The starting design is a 69-residue minibinder of three helices, set against the RNA polymerase sigma factor SigM from Sedimentisphaera.

Target sequence: MKIKKENSDFIKHYSRVQLRLYTYLLASVHNRNDADELMQEVSLILWESFDKYDPSYDFAGWALGIAKNKVKEHMRSRKRAPVFGENFYESLVQLAQYSDDNQAERIELLQKCIKKLNTSDRKLLLMRFKKEFSVKKISEITGRSGNGIYKSLARIVALLRSCIKRELLRQE

Starting design: MDIEYEIRLLFYPGMSQAALLDKVAEANQRIFELEEEGDEDDEEEIEDLEEKLKALMQAVISKEEEEEE

The predicted pose of the binder on its target:
């Protein structure tokens, strides 16, 4: 009887983190087949170790910690350097565990600030970030040089950063 | 947090789960290619791709949370 209840509890925890766990692995290794292999290995470890999991602690953090260690083992066994520095891997783990409470406010301000851009600047921003066109693609569409596009995007980003800063000060 | 990250968070939630995962794989592959080249001029592109991966991860997490019952 206890075995069926423990299986149900594991499935509930696992289903809540399954996608972010796979996304972490996919972001961390050289190809999708390796990510799939690691996902199977991590999932088995989580299942076999669930009786050691303390429910008062964050399951996502526990699962991502195991995944991080398996990525390190995978890279070592393949004689490959890790793709990223340790701080970046830790940043991904933290992001996967927690929402940023202040982020919604900043997104709303960002929308307001984007509306203040002139039409040309707004179109460039949307091509780069909404359509996800490369600078090369934008260059082909607009006839502008790649260097000119990079400089325009840097200026637009600076305008948005300044605008958000001003809007935050008005709310104090 | 970098403003480019927040700009991406404005637009990524409109993409499908499959499209987001494909973009994760693409960004990762691009970083591996740039690391193999070892060109110092590529450092800024690598940093942008790292911020893109963070935004993609957050977008995936948001979709995971939306599908909870």
């Amino acid at each position: 009887m206890k075995i069926k209840k423990e299986n149900s509890d594991f499935i509930k925890h696992y289903s809540r983190v399954q996608l972010r766990l796979y996304t972490y692995l996919l972001a961390s290794v050289h190809n999708r087949n390796d990510a799939d292999e690691l996902m199977q290995e991590v999932s088995l470890i989580l299942w076999e170790s669930f009786d050691k999991y303390d429910p008062s602690y964050d399951f996502a953090g526990w699962a991502l910690g195991i995944a991080k260690n398996k990525v390190k083992e995978h890279m070592r066994s393949r004689k490959r350097a890790p793709v990223f520095g340790e701080n970046f891997y830790e940043s991904l783990v933290q992001l996967a565990q927690y929402s940023d409470d202040n982020q919604a406010e900043r997104i709303e301000l960002l929308q307001k600030c984007i509306k203040k851009l002139n039409t040309s600047d707004r179109k460039l921003l949307l091509m780069r970030f909404k359509k996800e066109f490369s600078v090369k693609k934008i260059s082909e569409i607009t006839g502008r040089s790649g260097n000119g596009i990079y400089k325009s995007l840097a200026r637009i980003v600076a305008l948005l950063r300044s605008c958000i800063k001003r809007e935050l000060l008005r709310q104090e | 947090m970098d403003i480019e990250y927040e700009i991406r968070l404005l637009f990524y939630p409109g993409m499908s789960q499959a499209a987001l995962l494909d973009k994760v794989a693409e960004a990762n592959q691009r970083i591996f290619e740039l690391e193999e080249e070892g060109d110092e001029d590529d450092e800024e592109e690598i940093e942008d791709l790292e911020e893109k991966l963070k935004a993609l991860m957050q977008a995936v997490i948001s979709k995971e949370e939306e599908e909870e019952e």

Helix 1 lays hydrophobic side chains against the target's Leu110, Leu126 and Phe129. Helices 2 and 3 cover the target's Leu19 to Ala27 stretch and its Phe84 and Phe88, while salt bridges reach several target arginines and Glu132. All structures and binding effects here are computed, not measured. Each candidate is built on the best design so far, called the parent sequence.

## Candidate 1

Tyr5Ala/Leu9Ile/Glu64Ser versus the parent sequence: about equivalent in predicted binding, and not kept. Ser64 gives up a salt bridge to target Arg20 and hydrogen bonds to the nearby backbone, while position 9 shifts from target Gln103 to Ile107. The Glu64 bonds seem dispensable, unless other changes compensate.

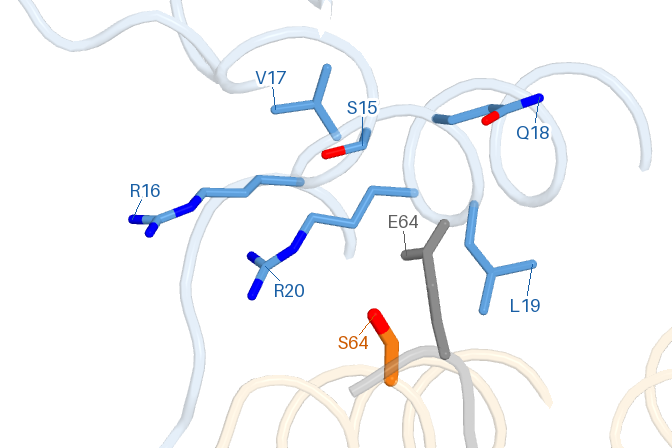
Glu64Ser beside target Leu19 and Arg20, with the old side chain gray, the new one orange and target residues blue. In every panel, a dashed line is a polar contact in that particular model; the discussion ignores those that don't recur across predictions.

## Candidate 2

Glu64Ile on this target is a probable large impairment, with no reliable placement of the binder. Serine also loses the glutamate's bonds, so the likelier trouble is a branched, hydrophobic side chain in largely polar surroundings.

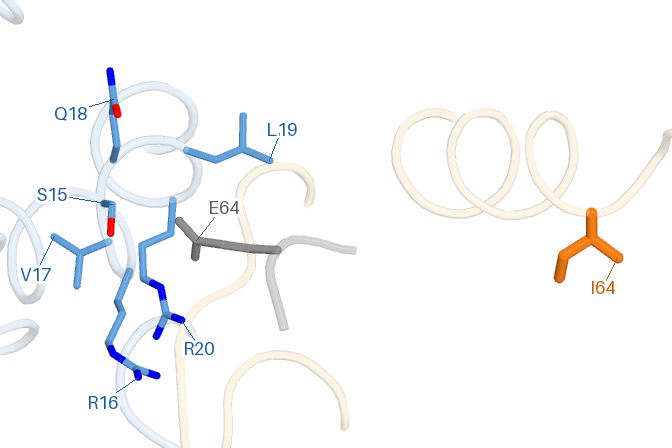
Glu64Ile overlaid on the parent's pose, near target Arg16, Leu19 and Arg20.

## Candidate 3

The binder with Glu6Phe/Tyr12Arg is a far weaker predicted hit, and its position is uncertain. Phenylalanine cannot keep the salt bridge to target Arg106, and arginine replaces a ring that rests on and hydrogen-bonds to target Glu132. Either could be responsible.

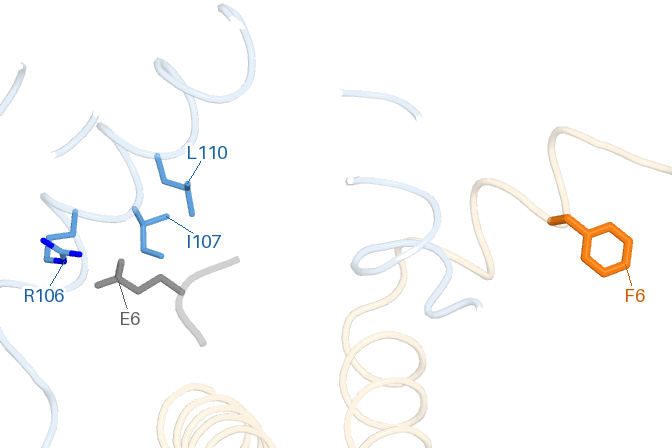
Glu6Phe overlaid on the parent's pose, near target Arg106, Ile107 and Leu110.

## Candidate 4

Val24Met/Phe32Asp/Lys52Asn/Ile61Val against the parent sequence is computed to be far weaker, with no dependable bound arrangement. A charge replaces the ring lying on target Val29, His30 and Val83, and binder position 52 can no longer form a salt bridge to target Glu132. Both are plausible costs, but neither is isolated.

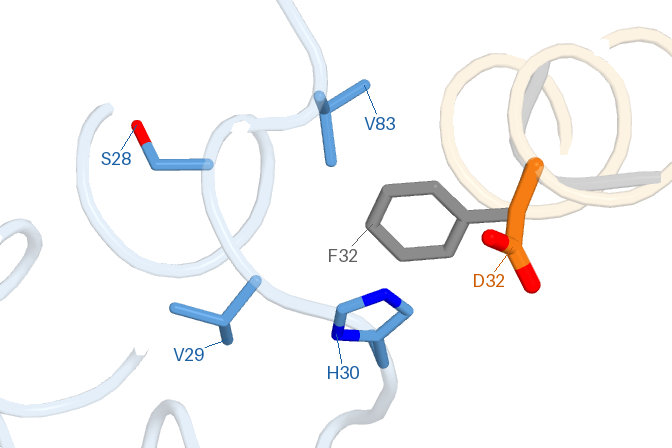
Phe32Asp overlaid on the parent's pose, near target Val29, His30 and Val83.

## Candidate 5

Glu6Ser/Leu9Asp/Leu21Ser/Lys54Arg brings a large predicted impairment and no convincing complex. In the parent, Leu21 nestles among target Leu19, Tyr22, Thr23 and Leu26. Serine would leave that patch poorly covered, though the other substitutions may contribute.

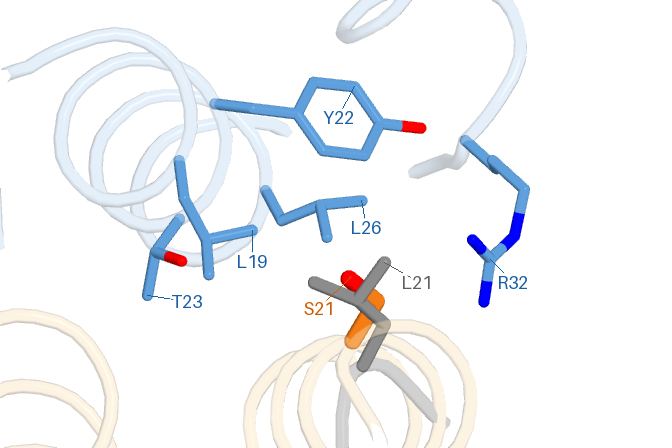
Leu21Ser with target Leu19, Tyr22, Thr23 and Leu26.

## Candidate 6

With Glu6Tyr, the binder is a comparable predicted hit, so the parent stays. Tyrosine trades the salt bridge to target Arg106 for hydrogen bonds to that residue and target Asp100. A ring can fit here, which casts suspicion on Tyr12Arg in candidate 3, although phenylalanine could not make these bonds.

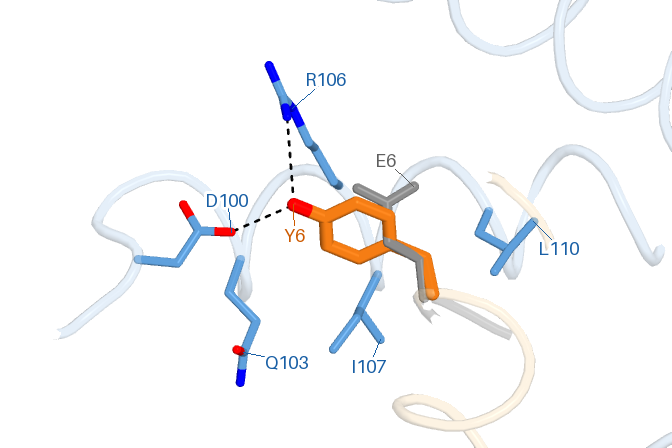
Glu6Tyr with target Asp100, Gln103 and Arg106.

## Candidate 7

Glu68Asp versus the parent sequence: modelled as roughly equivalent, and not adopted. The shorter acid still pairs with target Arg16, suggesting some latitude in side-chain length.

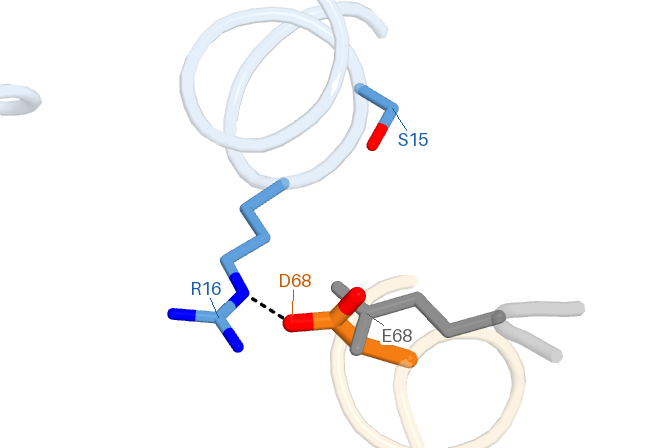
Glu68Asp with target Ser15 and Arg16.

## Candidate 8

Glu6Met is a probable wash and is left behind. Methionine lies against target Arg106 without a salt bridge, further evidence that binder position 6 need not be charged.

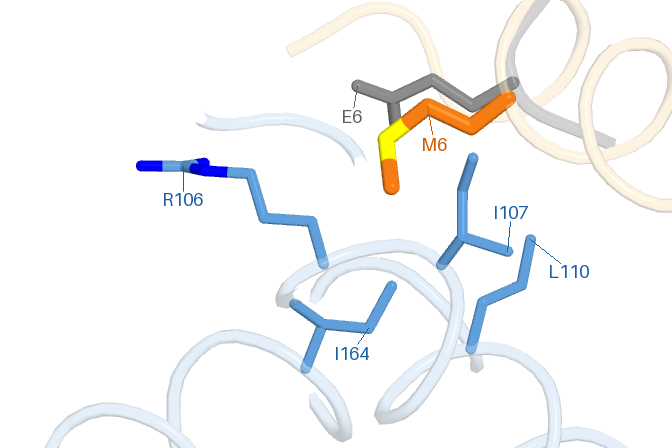
Glu6Met with target Arg106, Ile107 and Leu110.

## Candidate 9

The binder with Leu53Ser is a far weaker predicted hit and cannot be placed with confidence. Leu53 sits against target Phe84 and Phe88, and a small polar side chain presumably cannot replace that hydrophobic packing. It may also support the binder's own helix less well.

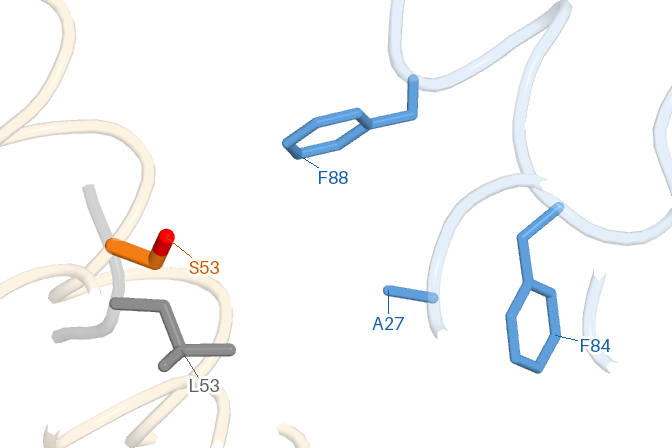
Leu53Ser with target Ala27, Phe84 and Phe88.

## Candidate 10

Asn28Arg/Glu50Lys versus the parent sequence: stronger in prediction, making this the new parent. Asn28 hydrogen-bonds to the target backbone at Leu26 and Val29. Arginine bonds at Ala27 and Ser28 instead, and its long chain reaches target His30, Val83 and Phe84. Lys50 lies on the same target phenylalanines as the glutamate. The contacts change more at position 28, but the gain belongs to the pair.

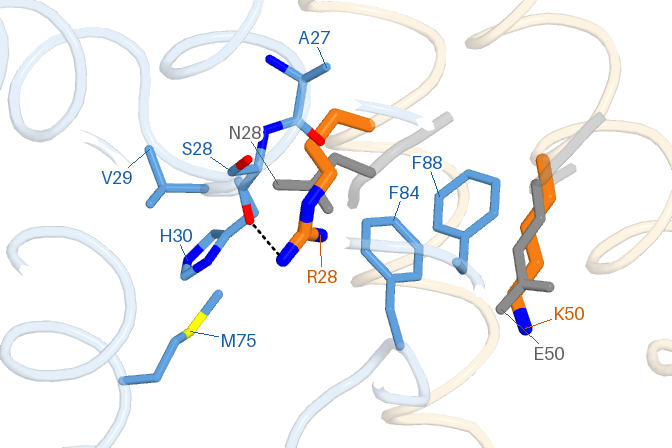
Asn28Arg/Glu50Lys with target Ala27, Ser28, His30, Phe84 and Phe88.

## Candidate 11

Arg28Ser/Gln29Glu/Lys50Glu comes out as a predicted wash, so the parent keeps Arg28 and Lys50. Serine contacts only target Ala27, retaining the backbone hydrogen bond, while contacts at binder positions 29 and 50 are unchanged. Arginine's wider reach therefore does not by itself explain the preceding gain.

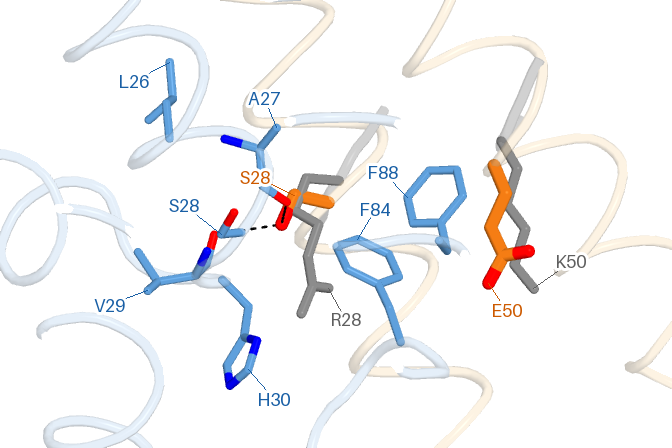
Arg28Ser/Lys50Glu with target Ala27, Phe84 and Phe88.

## Candidate 12

Asp48Glu gives a comparable hit by computation and is not carried forward. Either acid forms a salt bridge with target Arg128, so the extra length apparently adds little.

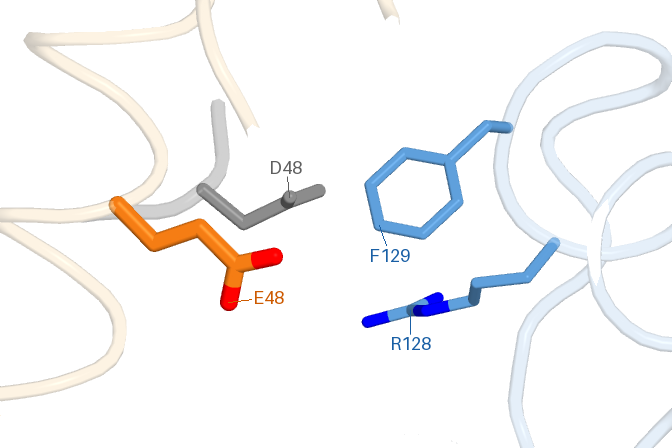
Asp48Glu with target Arg128 and Phe129.

## Candidate 13

Glu6Gly/Leu9Ile/Phe11Met/Asp48Leu against the parent sequence is predicted to be weaker. Salt bridges to target Arg106 and Arg128 disappear, although Met11 retains the ring's target partners, Leu126, Phe129 and Lys130. Lost charge pairing and glycine's tendency to loosen helices are both possible causes.

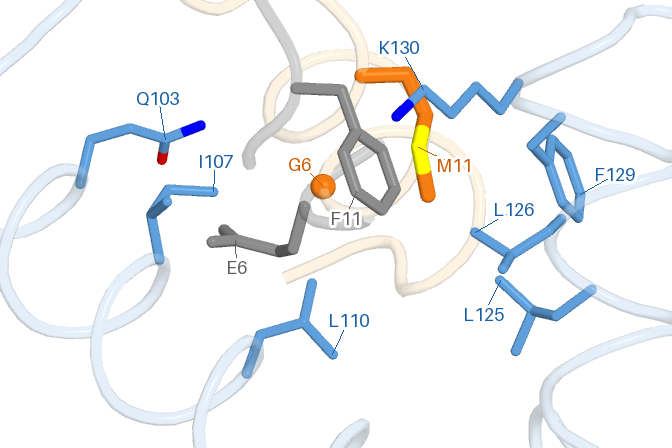
Phe11Met/Glu6Gly with target Ile107, Leu110, Leu126 and Phe129.

## Candidate 14

Leu21Lys/Ala25Leu/Glu44Gln is a probable large impairment. Lys21 keeps target Tyr22 and Leu26 but loses Leu19 and Thr23. Leu25 reaches farther, to target Asn31 and Arg32, and Gln44 stays on target Tyr150. Poorer coverage of the patch under binder position 21 is again a reasonable suspect.

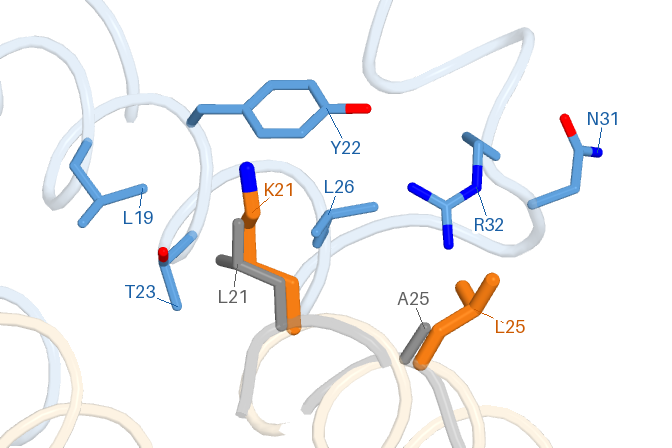
Leu21Lys/Ala25Leu with target Leu19, Thr23, Leu26 and Arg32.

## Candidate 15

The binder with Ile3His/Leu21Tyr/Leu53Tyr is modelled as a far weaker hit, without a trustworthy pose. Aliphatic side chains facing target Val157, Leu26 and Ala27, respectively, become more polar rings. These may fit poorly, though their separate effects are unknown.

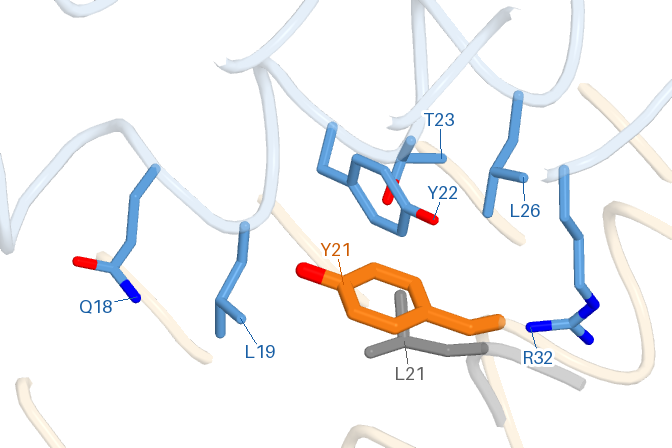
Leu21Tyr with target Leu19, Tyr22, Thr23 and Leu26.

## Candidate 16

Ser62Met versus the parent sequence: stronger predicted binding, and carried forward. Serine has no lasting target contact and methionine only grazes target Gln103, so contacts hardly explain the gain. Methionine's greater preference for helices may help.

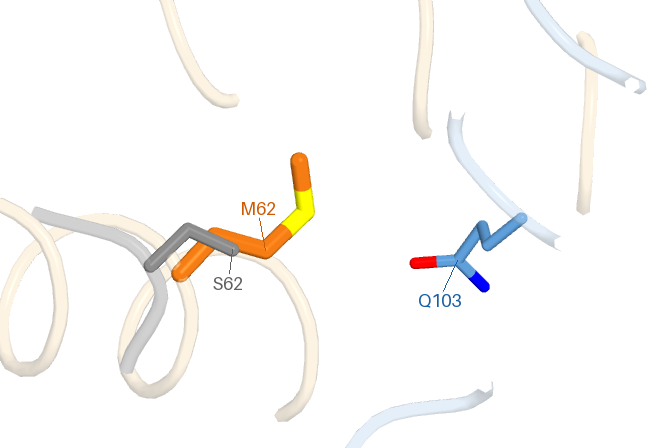
Ser62Met with target Gln103.

## Candidate 17

Tyr5Phe/Val24Ile/Glu35Tyr/Met57Val is a probable improvement and joins the parent sequence. Phe5 settles onto target Leu95, which tyrosine only brushes, and Tyr35 finds target Pro82 and Phe84. Val57 keeps target Thr23 while exchanging Tyr24 and Leu92 for Leu95 and Ala96. The binder's Ile24 stays on target Leu26 and Ala27. Better hydrophobic fit is a plausible reading of the group as a whole.

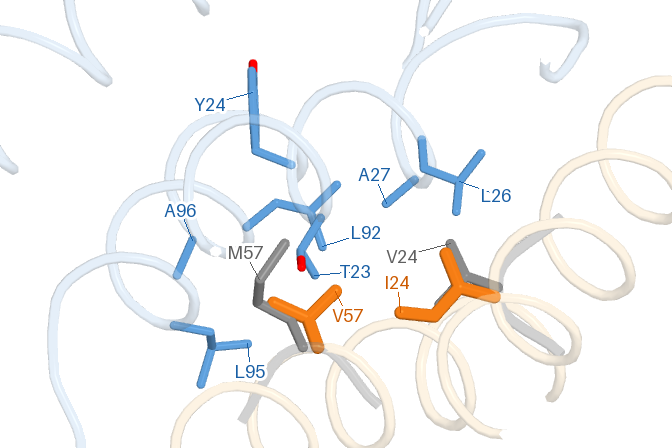
Met57Val/Val24Ile with target Thr23, Leu26, Ala27, Leu95 and Ala96.

## Candidate 18

With Met1Gln/Lys52Gln/Glu64His, the binder is a stronger predicted hit and replaces the parent. Gln52 and His64 remain against target Glu132 and Leu19, respectively, but their predecessors' salt bridges to target Glu132 and Arg20 are gone. Gln1 scarcely meets the target. These contacts leave the gain unexplained.

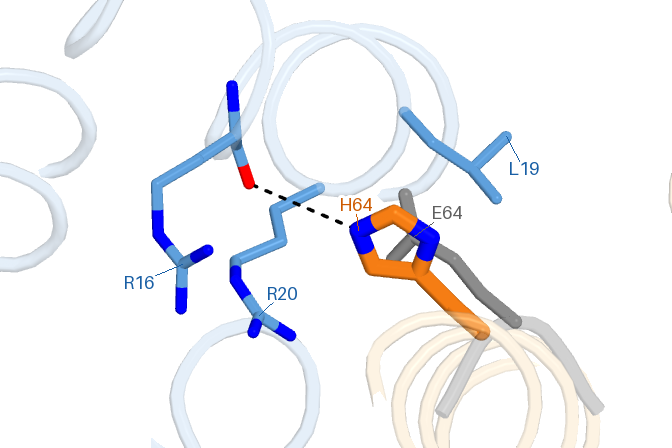
Glu64His with target Arg16, Leu19 and Arg20.

## What the predictions favor

Candidate 18 is the best design overall, with far better predicted binding than the start and a confidently modelled interface. It carries the substitutions of candidates 10, 16, 17 and 18.

Final design: QDIEFEIRLLFYPGMSQAALLDKIAEARQRIFELYEEGDEDDEEEIEDLKEQLKALVQAVIMKHEEEEE

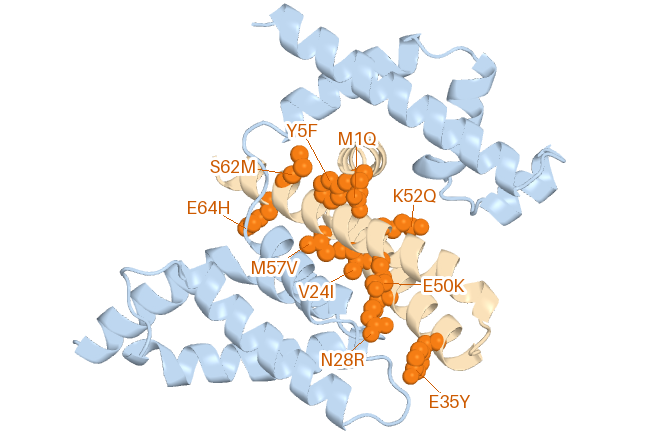
The whole final complex, with the target pale blue, the binder pale orange and side chains that differ from the start as orange spheres.

The predictions favor broad hydrophobic coverage. On helix 1, Ile3, Ile7 and Phe11 cover the target surface around Leu110, Phe129 and Val157. The binder's Leu21 and Ile24 meet target Thr23, Leu26 and Ala27, its Leu53 meets target Ala27 and Phe88, and its Phe5 and Val57 meet target Leu95. The case for Leu53 rests on a lone substitution, whereas Leu21 is implicated only in combinations. Methionine is favored over serine at position 62.

Polar positions appear more forgiving. Binder position 28 accommodates arginine or serine bonding to the target backbone, position 48 takes either acid opposite target Arg128, and position 6 accepts glutamate, tyrosine or methionine. Positions 52 and 64 can do without their salt bridges, at least in combination with other changes. The predictions argue against serine at 53 and isoleucine at 64 and, less directly, against polar or charged replacements for Leu21 and Phe32 or arginine in place of Tyr12.